# Nanobody design against an exonuclease domain-containing protein

Target, an exonuclease domain-containing protein: MAGSREVVAMDCEMVGLGPLRESGLARCSLVNVYGAVLYDKFIRPEGEITDYRTRVSGVTPQHMVGATPFAVARLEVPFPSSPTAAEL

Starting nanobody (both chains are numbered sequentially): QVQLQESGGGLVQAGGSLRLSCAASGRSISNYTLGWFRQAPGKEREFVAAVFLFGGSTYNADSVKGRFTISRDNAKNTVSLQMNSLKPEDTAVYYCAADRIGGILSNQYKYWGQGTQVTVSS

Structure prediction before any mutation:
């Protein structure tokens, strides 16, 4: 197994939150230079999901069962400083 | 394959301190998220603390926040749990766990130690 922890690609999926359907992070995956998956989790965003956006996000209500709370996910992954931003 | 062995458990009076240690072998822990879980008789296994692979951030369960500190030592291939201000409610078997990703749920960890008993007397 390649030992590199350097992230070279990040892919995130967003859902709509609250009455305005603002984007919230619901899934994130990270890979290194060798294509090894370093992180791949569904994330429970803070606030009510009002639009799963499933056709483009692939996220369903079932995925949110047992999903990692966003507060924990931001400790697991060194995201940029925005709670809704994903490094693309 | 990672093998984990806990140590440092025992009997301690309420208000006291203990330091648990978990020695890993087979592979370096530098590529793993490490966690501590505990299980009291008749209860489900409960998350205690984790140190995450990315960023090195730690996270503690609310019940132990401010009292317990998880730390990793990659050079010694160990993870430790410093437990201060112990309460009778902290009595449990404590388990060390490791995973490439980890989290705050027990089913997110692939490798487990055998556990060490901690007993806090009134």
């Amino acid at each position: 197994m390649a030992g590199s922890r350097e992230v070279v690609a990040m892919d995130c999926e967003m859902v709509g939150l609250g009455p305005l359907r603002e984007s919230g992070l619901a899934r994130c995956s990270l890979v290194n230079v060798y294509g090894a998956v370093l992180y791949d989790k569904f994330i429970r965003p803070e606030g009510e999901i009002t639009d799963y956006r499933t056709r483009v996000s692939g996220v369903t209500p079932q995925h949110m069962v047992g999903a990692t709370p966003f507060a924990v996910a931001r400790l697991e992954v060194p995201f940029p400083s925005s709670p809704t931003a994903a490094e693309l | 394959q990672v093998q984990l062995q806990e140590s440092g458990g025992g009997l301690v009076q309420a208000g006291g301190s203990l330091r648990l240690s978990c020695a890993a072998s087979g592979r370096s822990i530098s590529n793993y998220t490490l966690g501590w879980f505990r299980q009291a008789p008749g209860k489900e296994r409960e998350f205690v603390a984790a140190v995450f692979l990315f960023g090195g951030s730690t996270y503690n369960a609310d019940s132990v926040k401010g009292r317990f500190t998880i730390s990793r030592d990659n050079a010694k291939n160990t993870v430790s749990l410093q437990m201060n201000s112990l309460k009778p409610e902290d009595t449990a078997v404590y388990y060390c766990a490791a995973d490439r990703i980890g989290g705050i749920l027990s089913n997110q960890y692939k490798y487990w130690g055998q556990g060490t008993q901690v007993t806090v007397s009134s």

However plausible they seem, the structures and binding effects described here are all computed, not measured.

## CDR1 and the target's N-terminus

Q: Binder Ser30 hydrogen-bonds through its backbone to target Arg5. What does S30D do?

A: Predicted binding is about the same, so the starting design remains the template. No reliable pose emerges to show whether the aspartate pairs with the arginine.

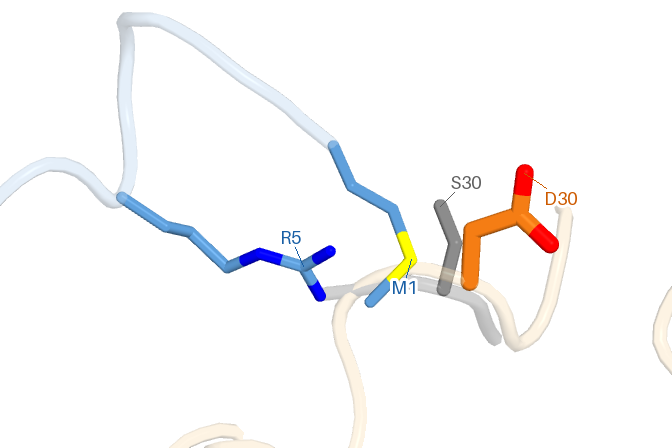
S30D near target Met1 and Arg5, with the old side chain gray, the new one orange and target residues blue. Only one of the repeated predictions is pictured each time, with dashes for its possible hydrogen bonds; only those that persist from model to model count as bonds in the text.

## Where CDR2 and CDR3 meet the target

Q: In the binder, Thr58 grazes target Leu75, Ile101 rests on target Tyr39 and Lys41, and Ile104 on target Pro69 and Val72. How does T58S/I101F/I104L fare?

A: It is predicted to bind worse, and its pose is uncertain. Reshaping both isoleucines may spoil their fit, but no single change can be blamed.

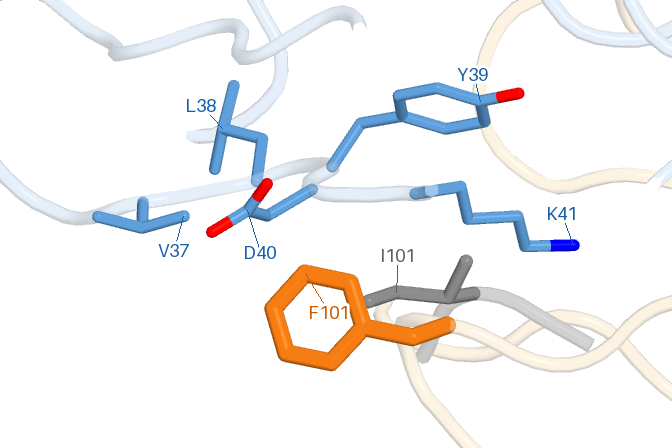
I101F beside target residues Val37 to Lys41.

Q: Binder Phe52 lies against target Leu75 and Glu76, and Leu105 brushes target Gly66. What follows from F52L/I104L/L105E, which also alters the contact with target Pro69 and Val72?

A: The predicted effect is negative, with no dependable pose. Losing an aromatic ring, moving a branch point and adding a charge could each contribute.

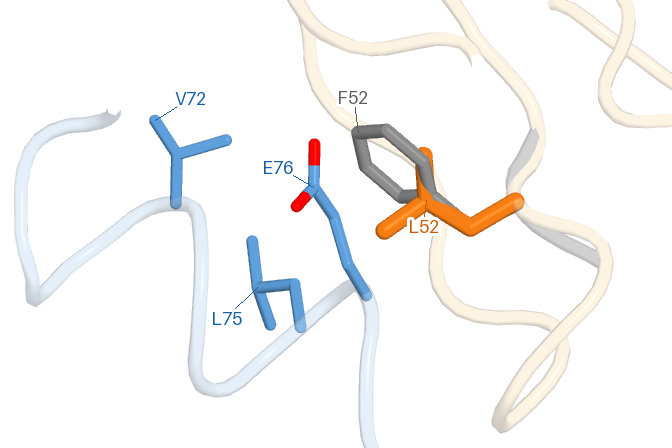
F52L, overlaid on the template's pose, with target Val72, Leu75 and Glu76.

Q: Gly103 in CDR3 only skims target Lys41 and Glu76. What about G103D?

A: This design is expected to be a weaker binder. Its placement is unclear, but the loop may need glycine's small size or flexibility, and Glu76 could repel an acid.

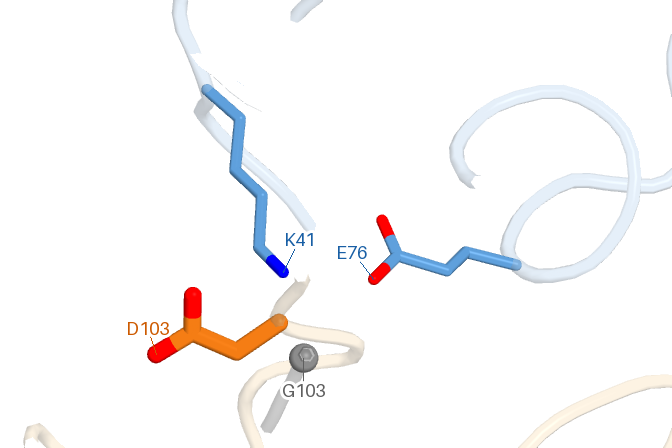
G103D, overlaid on the template's pose, with target Lys41 and Glu76.

Q: Binder Ser57 touches target Leu75, Ile101 meets target Tyr39 and Lys41, and Gly102 hydrogen-bonds to that lysine through its backbone. How does S57E/I101V/G102S compare?

A: It is predicted to bind worse and cannot be placed reliably. A charge beside the leucine, reduced packing or a disturbed backbone bond might be responsible.

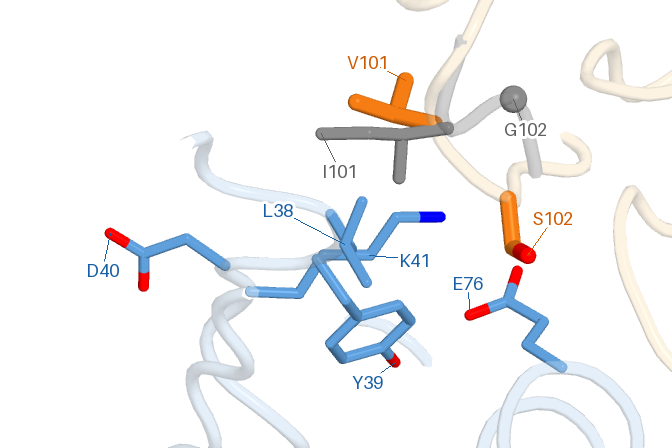
I101V/G102S, overlaid on the template's pose, with target Leu38 to Lys41 and Glu76.

## CDR3 and the surface around target Lys41

Q: What happens with G103P, at the binder glycine that skims target Lys41 and Glu76?

A: The predicted effect is negative, and the pose is unresolved. Since aspartate and uncharged proline both fare poorly, space or backbone freedom is a likelier explanation than charge alone.

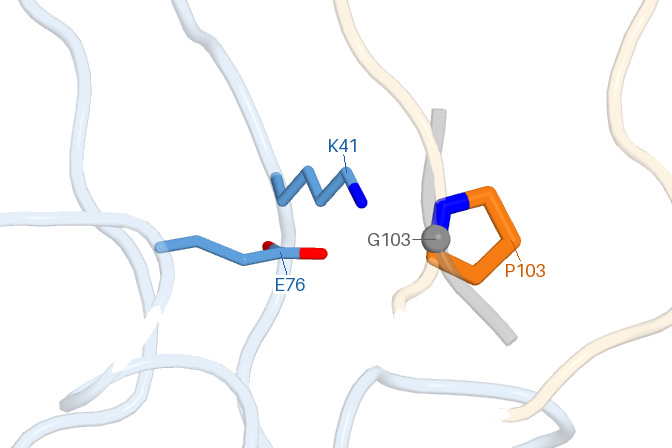
G103P near target Lys41 and Glu76.

Q: Binder Ile101 sits against target Tyr39 and Lys41. What is the effect of I101P?

A: The design is predicted to bind better and becomes the template. Proline keeps both contacts. Elsewhere, binder Arg100 gains packing on target Leu38, while binder Leu53 loses its contact with target Arg5. The proline ring may hold CDR3 in a suitable shape while still offering a nonpolar surface.

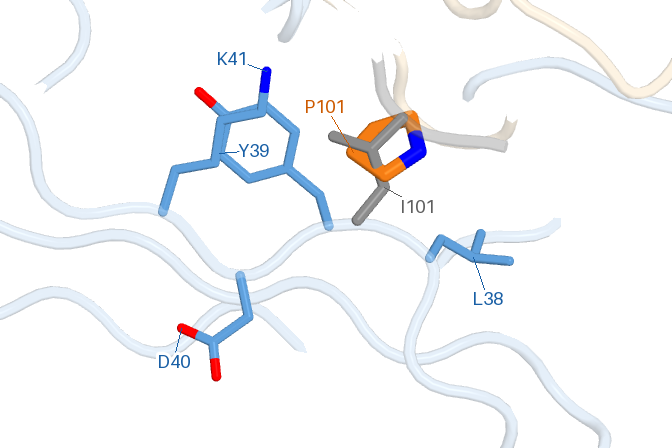
I101P beside target Leu38, Tyr39, Asp40 and Lys41.

Q: In this template, binder Ile104 leans on target Val72. How does I104F do?

A: It is expected to be a much weaker binder. No convincing pose is found, and the aromatic ring may be the wrong size or shape for this spot on the target helix.

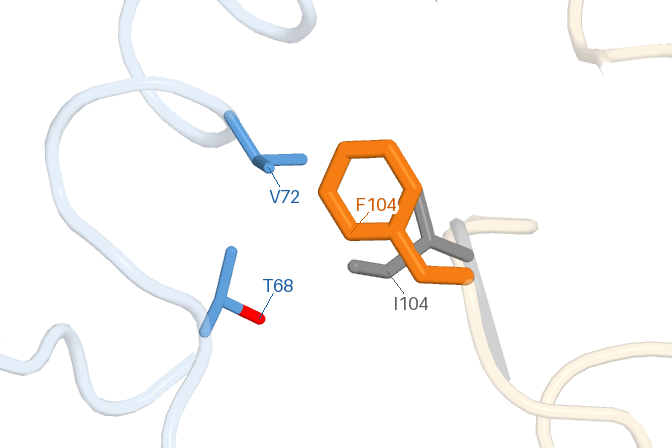
I104F, overlaid on the template's pose, with target Thr68 and Val72.

Q: Binder Gln108 makes only glancing contact with target Lys41 and Thr68. What does Q108G do?

A: The predicted effect is strongly negative, and the pose is uncertain. So light a contact hardly explains this. Glycine may loosen the loop, and it leaves no polar side chain facing the lysine.

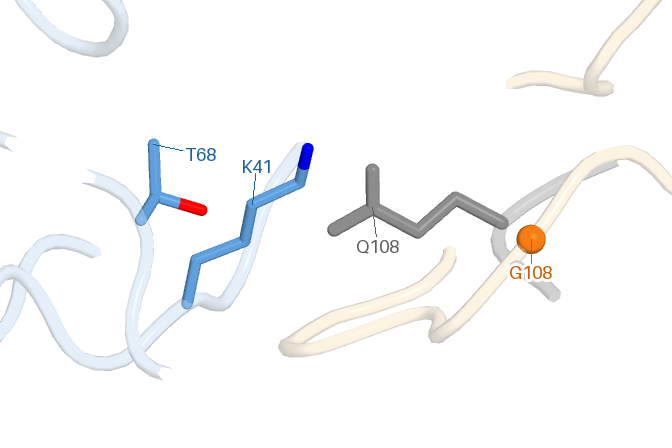
Q108G, overlaid on the template's pose, with target Lys41 and Thr68.

Q: Binder Pro101 nestles against target Tyr39 and Lys41. How does P101Y compare?

A: It is predicted to bind far worse, without a trustworthy pose. Tyrosine probably adds too much bulk while giving up proline's rigidity. The earlier design containing Phe101 fits this reading, though it carries other changes.

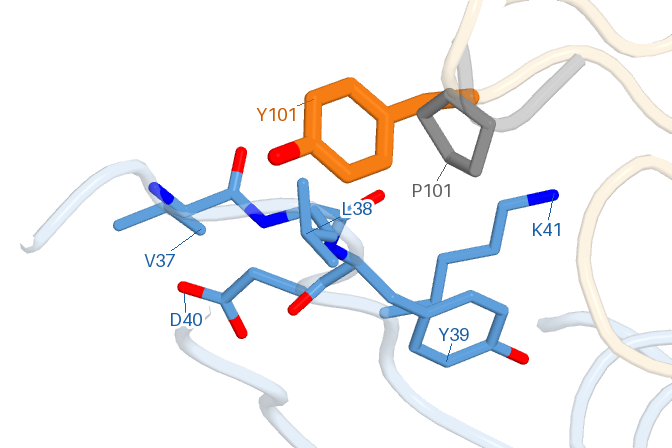
P101Y, overlaid on the template's pose, with target Val37 to Lys41.

Q: In the binder, Phe52 covers target Leu75 and Glu76, Arg100 contacts target Leu38, and Gly103 skims target Lys41 and Glu76. What comes of F52Y/R100M/G103E?

A: A much weaker binder is expected, and its placement is unclear. Replacing Gly103 is a plausible cause given the single changes there, but the other two may matter as well.

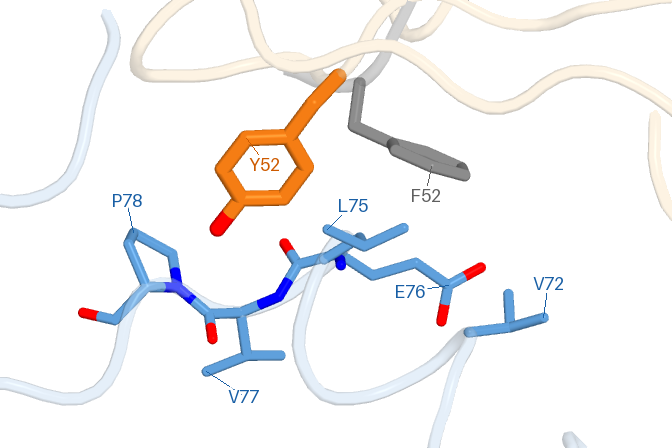
F52Y, overlaid on the template's pose, with target Val72 and Leu75 to Pro78.

Q: Binder Gln108 lies just within reach of target Lys41 and Thr68. What about Q108E?

A: The predicted effect is positive, and this design becomes the template. Glu108 forms a salt bridge with target Lys41, and binder Leu53 regains its contact with target Arg5. Glutamate has glutamine's reach but adds a negative charge, which likely turns a marginal contact into a useful one.

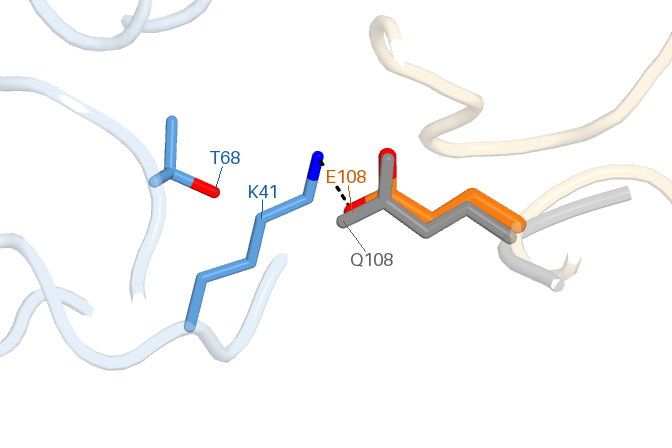
Q108E near target Lys41 and Thr68.

## CDR2 and the loops beside it

Q: Binder Leu53 touches target Arg5, Phe54 packs against target Arg5, Val7, Leu30, Leu38 and Pro78, and Leu105 brushes target Gly66. How does L53R/F54W/L105Y fare?

A: It is predicted to bind better and takes over as the template. Arg53 makes a salt bridge with target Glu6. Trp54 spreads across target Gly3, Val7, Leu30, Leu38, Tyr39, Val77 and Pro78, while Tyr105 hydrogen-bonds to the backbone of target Ala67. Binder Ile104 also picks up target Pro69, and binder Arg100 leaves target Leu38. Charge pairing, fuller coverage of a hydrophobic patch and the new hydrogen bond may all help, but their shares cannot be separated.

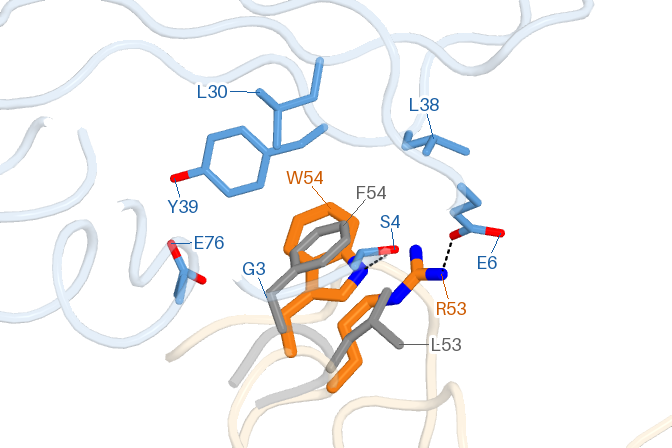
L53R/F54W with target Gly3, Ser4, Glu6, Leu30, Leu38, Tyr39 and Glu76.

Q: Binder Thr58 grazes target Leu75. What does T58I do?

A: The predicted effect is roughly neutral, and the template stays. Isoleucine makes the same faint contact, so the extra hydrophobic surface probably has little to press against.

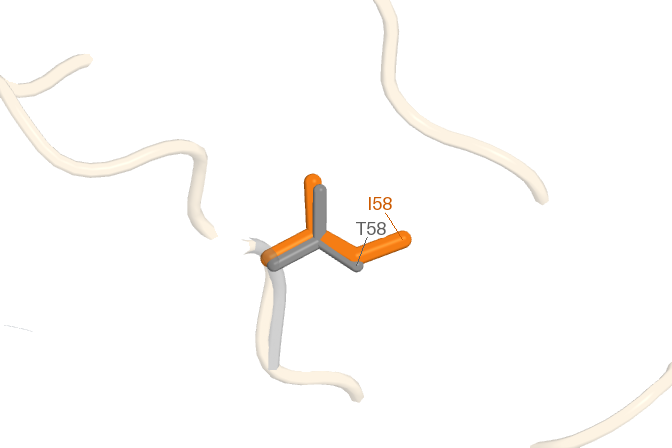
T58I, with no target residue close enough to draw.

Q: Binder Phe52 lies on target Leu75 and Glu76. What is expected of F52E?

A: It is predicted to bind far worse, and no reliable pose emerges. Glutamate would remove the ring from the leucine and put a negative charge near Glu76. The earlier designs with leucine or tyrosine here also lose ground, though neither isolates this position.

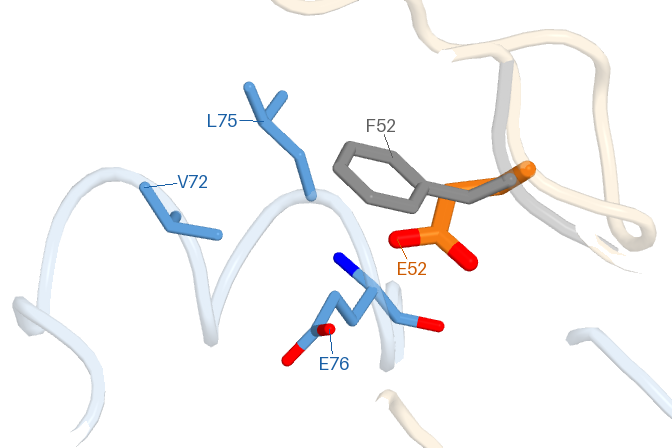
F52E, overlaid on the template's pose, with target Val72, Leu75 and Glu76.

Q: Asn107 in CDR3 has no lasting contact with the target. How does N107G compare?

A: This is expected to be a much weaker binder, with an uncertain pose. Target contacts do not explain the drop, although the asparagine might support the loop's shape.

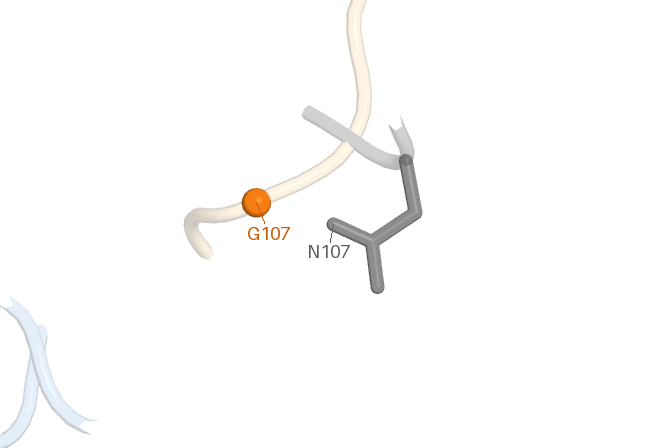
N107G, overlaid on the template's pose, with no target residue close enough to draw.

Q: Binder Tyr59 rests against target Val72 and Leu75. What follows from Y59F?

A: The predicted effect is strongly negative, and the design cannot be placed with confidence. The ring is retained, so the listed packing offers no explanation. The hydroxyl seems to matter, though no target partner for it is evident.

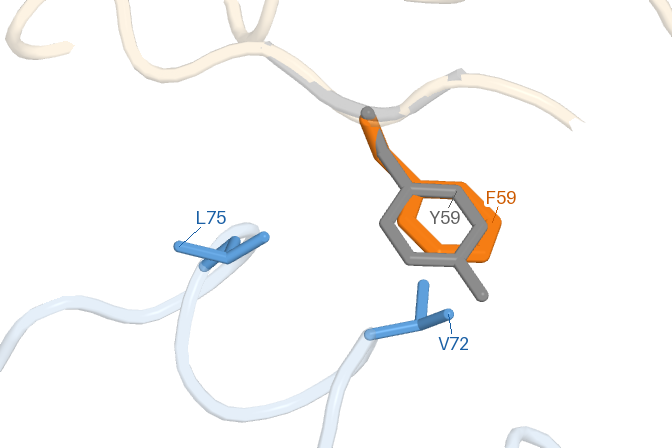
Y59F, overlaid on the template's pose, with target Val72 and Leu75.

Q: Binder Asn31 skims target Glu6, while binder Gly55 and Asn107 make no consistent target contact. How does N31G/G55N/N107G do?

A: It is predicted to bind far worse, with no dependable pose. N107G alone has a similar effect, so little can be learned about the other two changes.

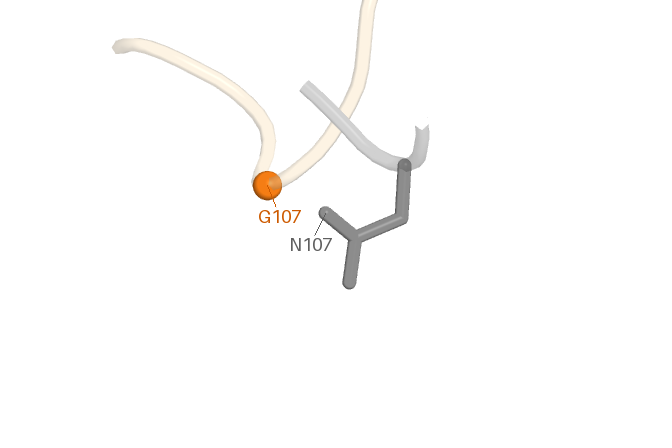
N107G, overlaid on the template's pose, with no target residue near enough to show.

## The whole interface

The best design carries L53R/F54W/I101P/L105Y/Q108E. It is predicted to bind far better than the starting nanobody, with moderate confidence in the modelled interface.

Its sequence: QVQLQESGGGLVQAGGSLRLSCAASGRSISNYTLGWFRQAPGKEREFVAAVFRWGGSTYNADSVKGRFTISRDNAKNTVSLQMNSLKPEDTAVYYCAADRPGGIYSNEYKYWGQGTQVTVSS

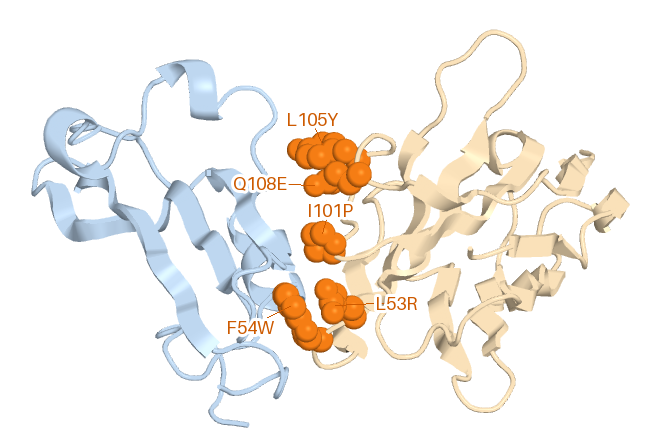
The final complex, with the target pale blue, the binder pale orange and side chains that differ from the start as orange spheres.

The predictions favor hydrophobic coverage of two target surfaces. Binder Trp54 covers the patch around target Leu30, Leu38 and Val77. Binder Phe52, Ser57, Tyr59 and Ile104 line the helix bearing target Val72 and Leu75.

Target Lys41 is best met by an acid at binder position 108 and the backbone of binder Gly102, with a compact proline at 101 against target Tyr39. Binder Arg53 pairs with target Glu6, and binder Tyr105 bonds to the backbone of target Ala67, though these two and Trp54 are supported only as a group.

The predictions argue against an acid at binder position 52, aromatic bulk at 101 or 104, removing the hydroxyl of Tyr59, replacing Gly103, and putting glycine at 107 or 108, even though those last three positions start with little or no target contact.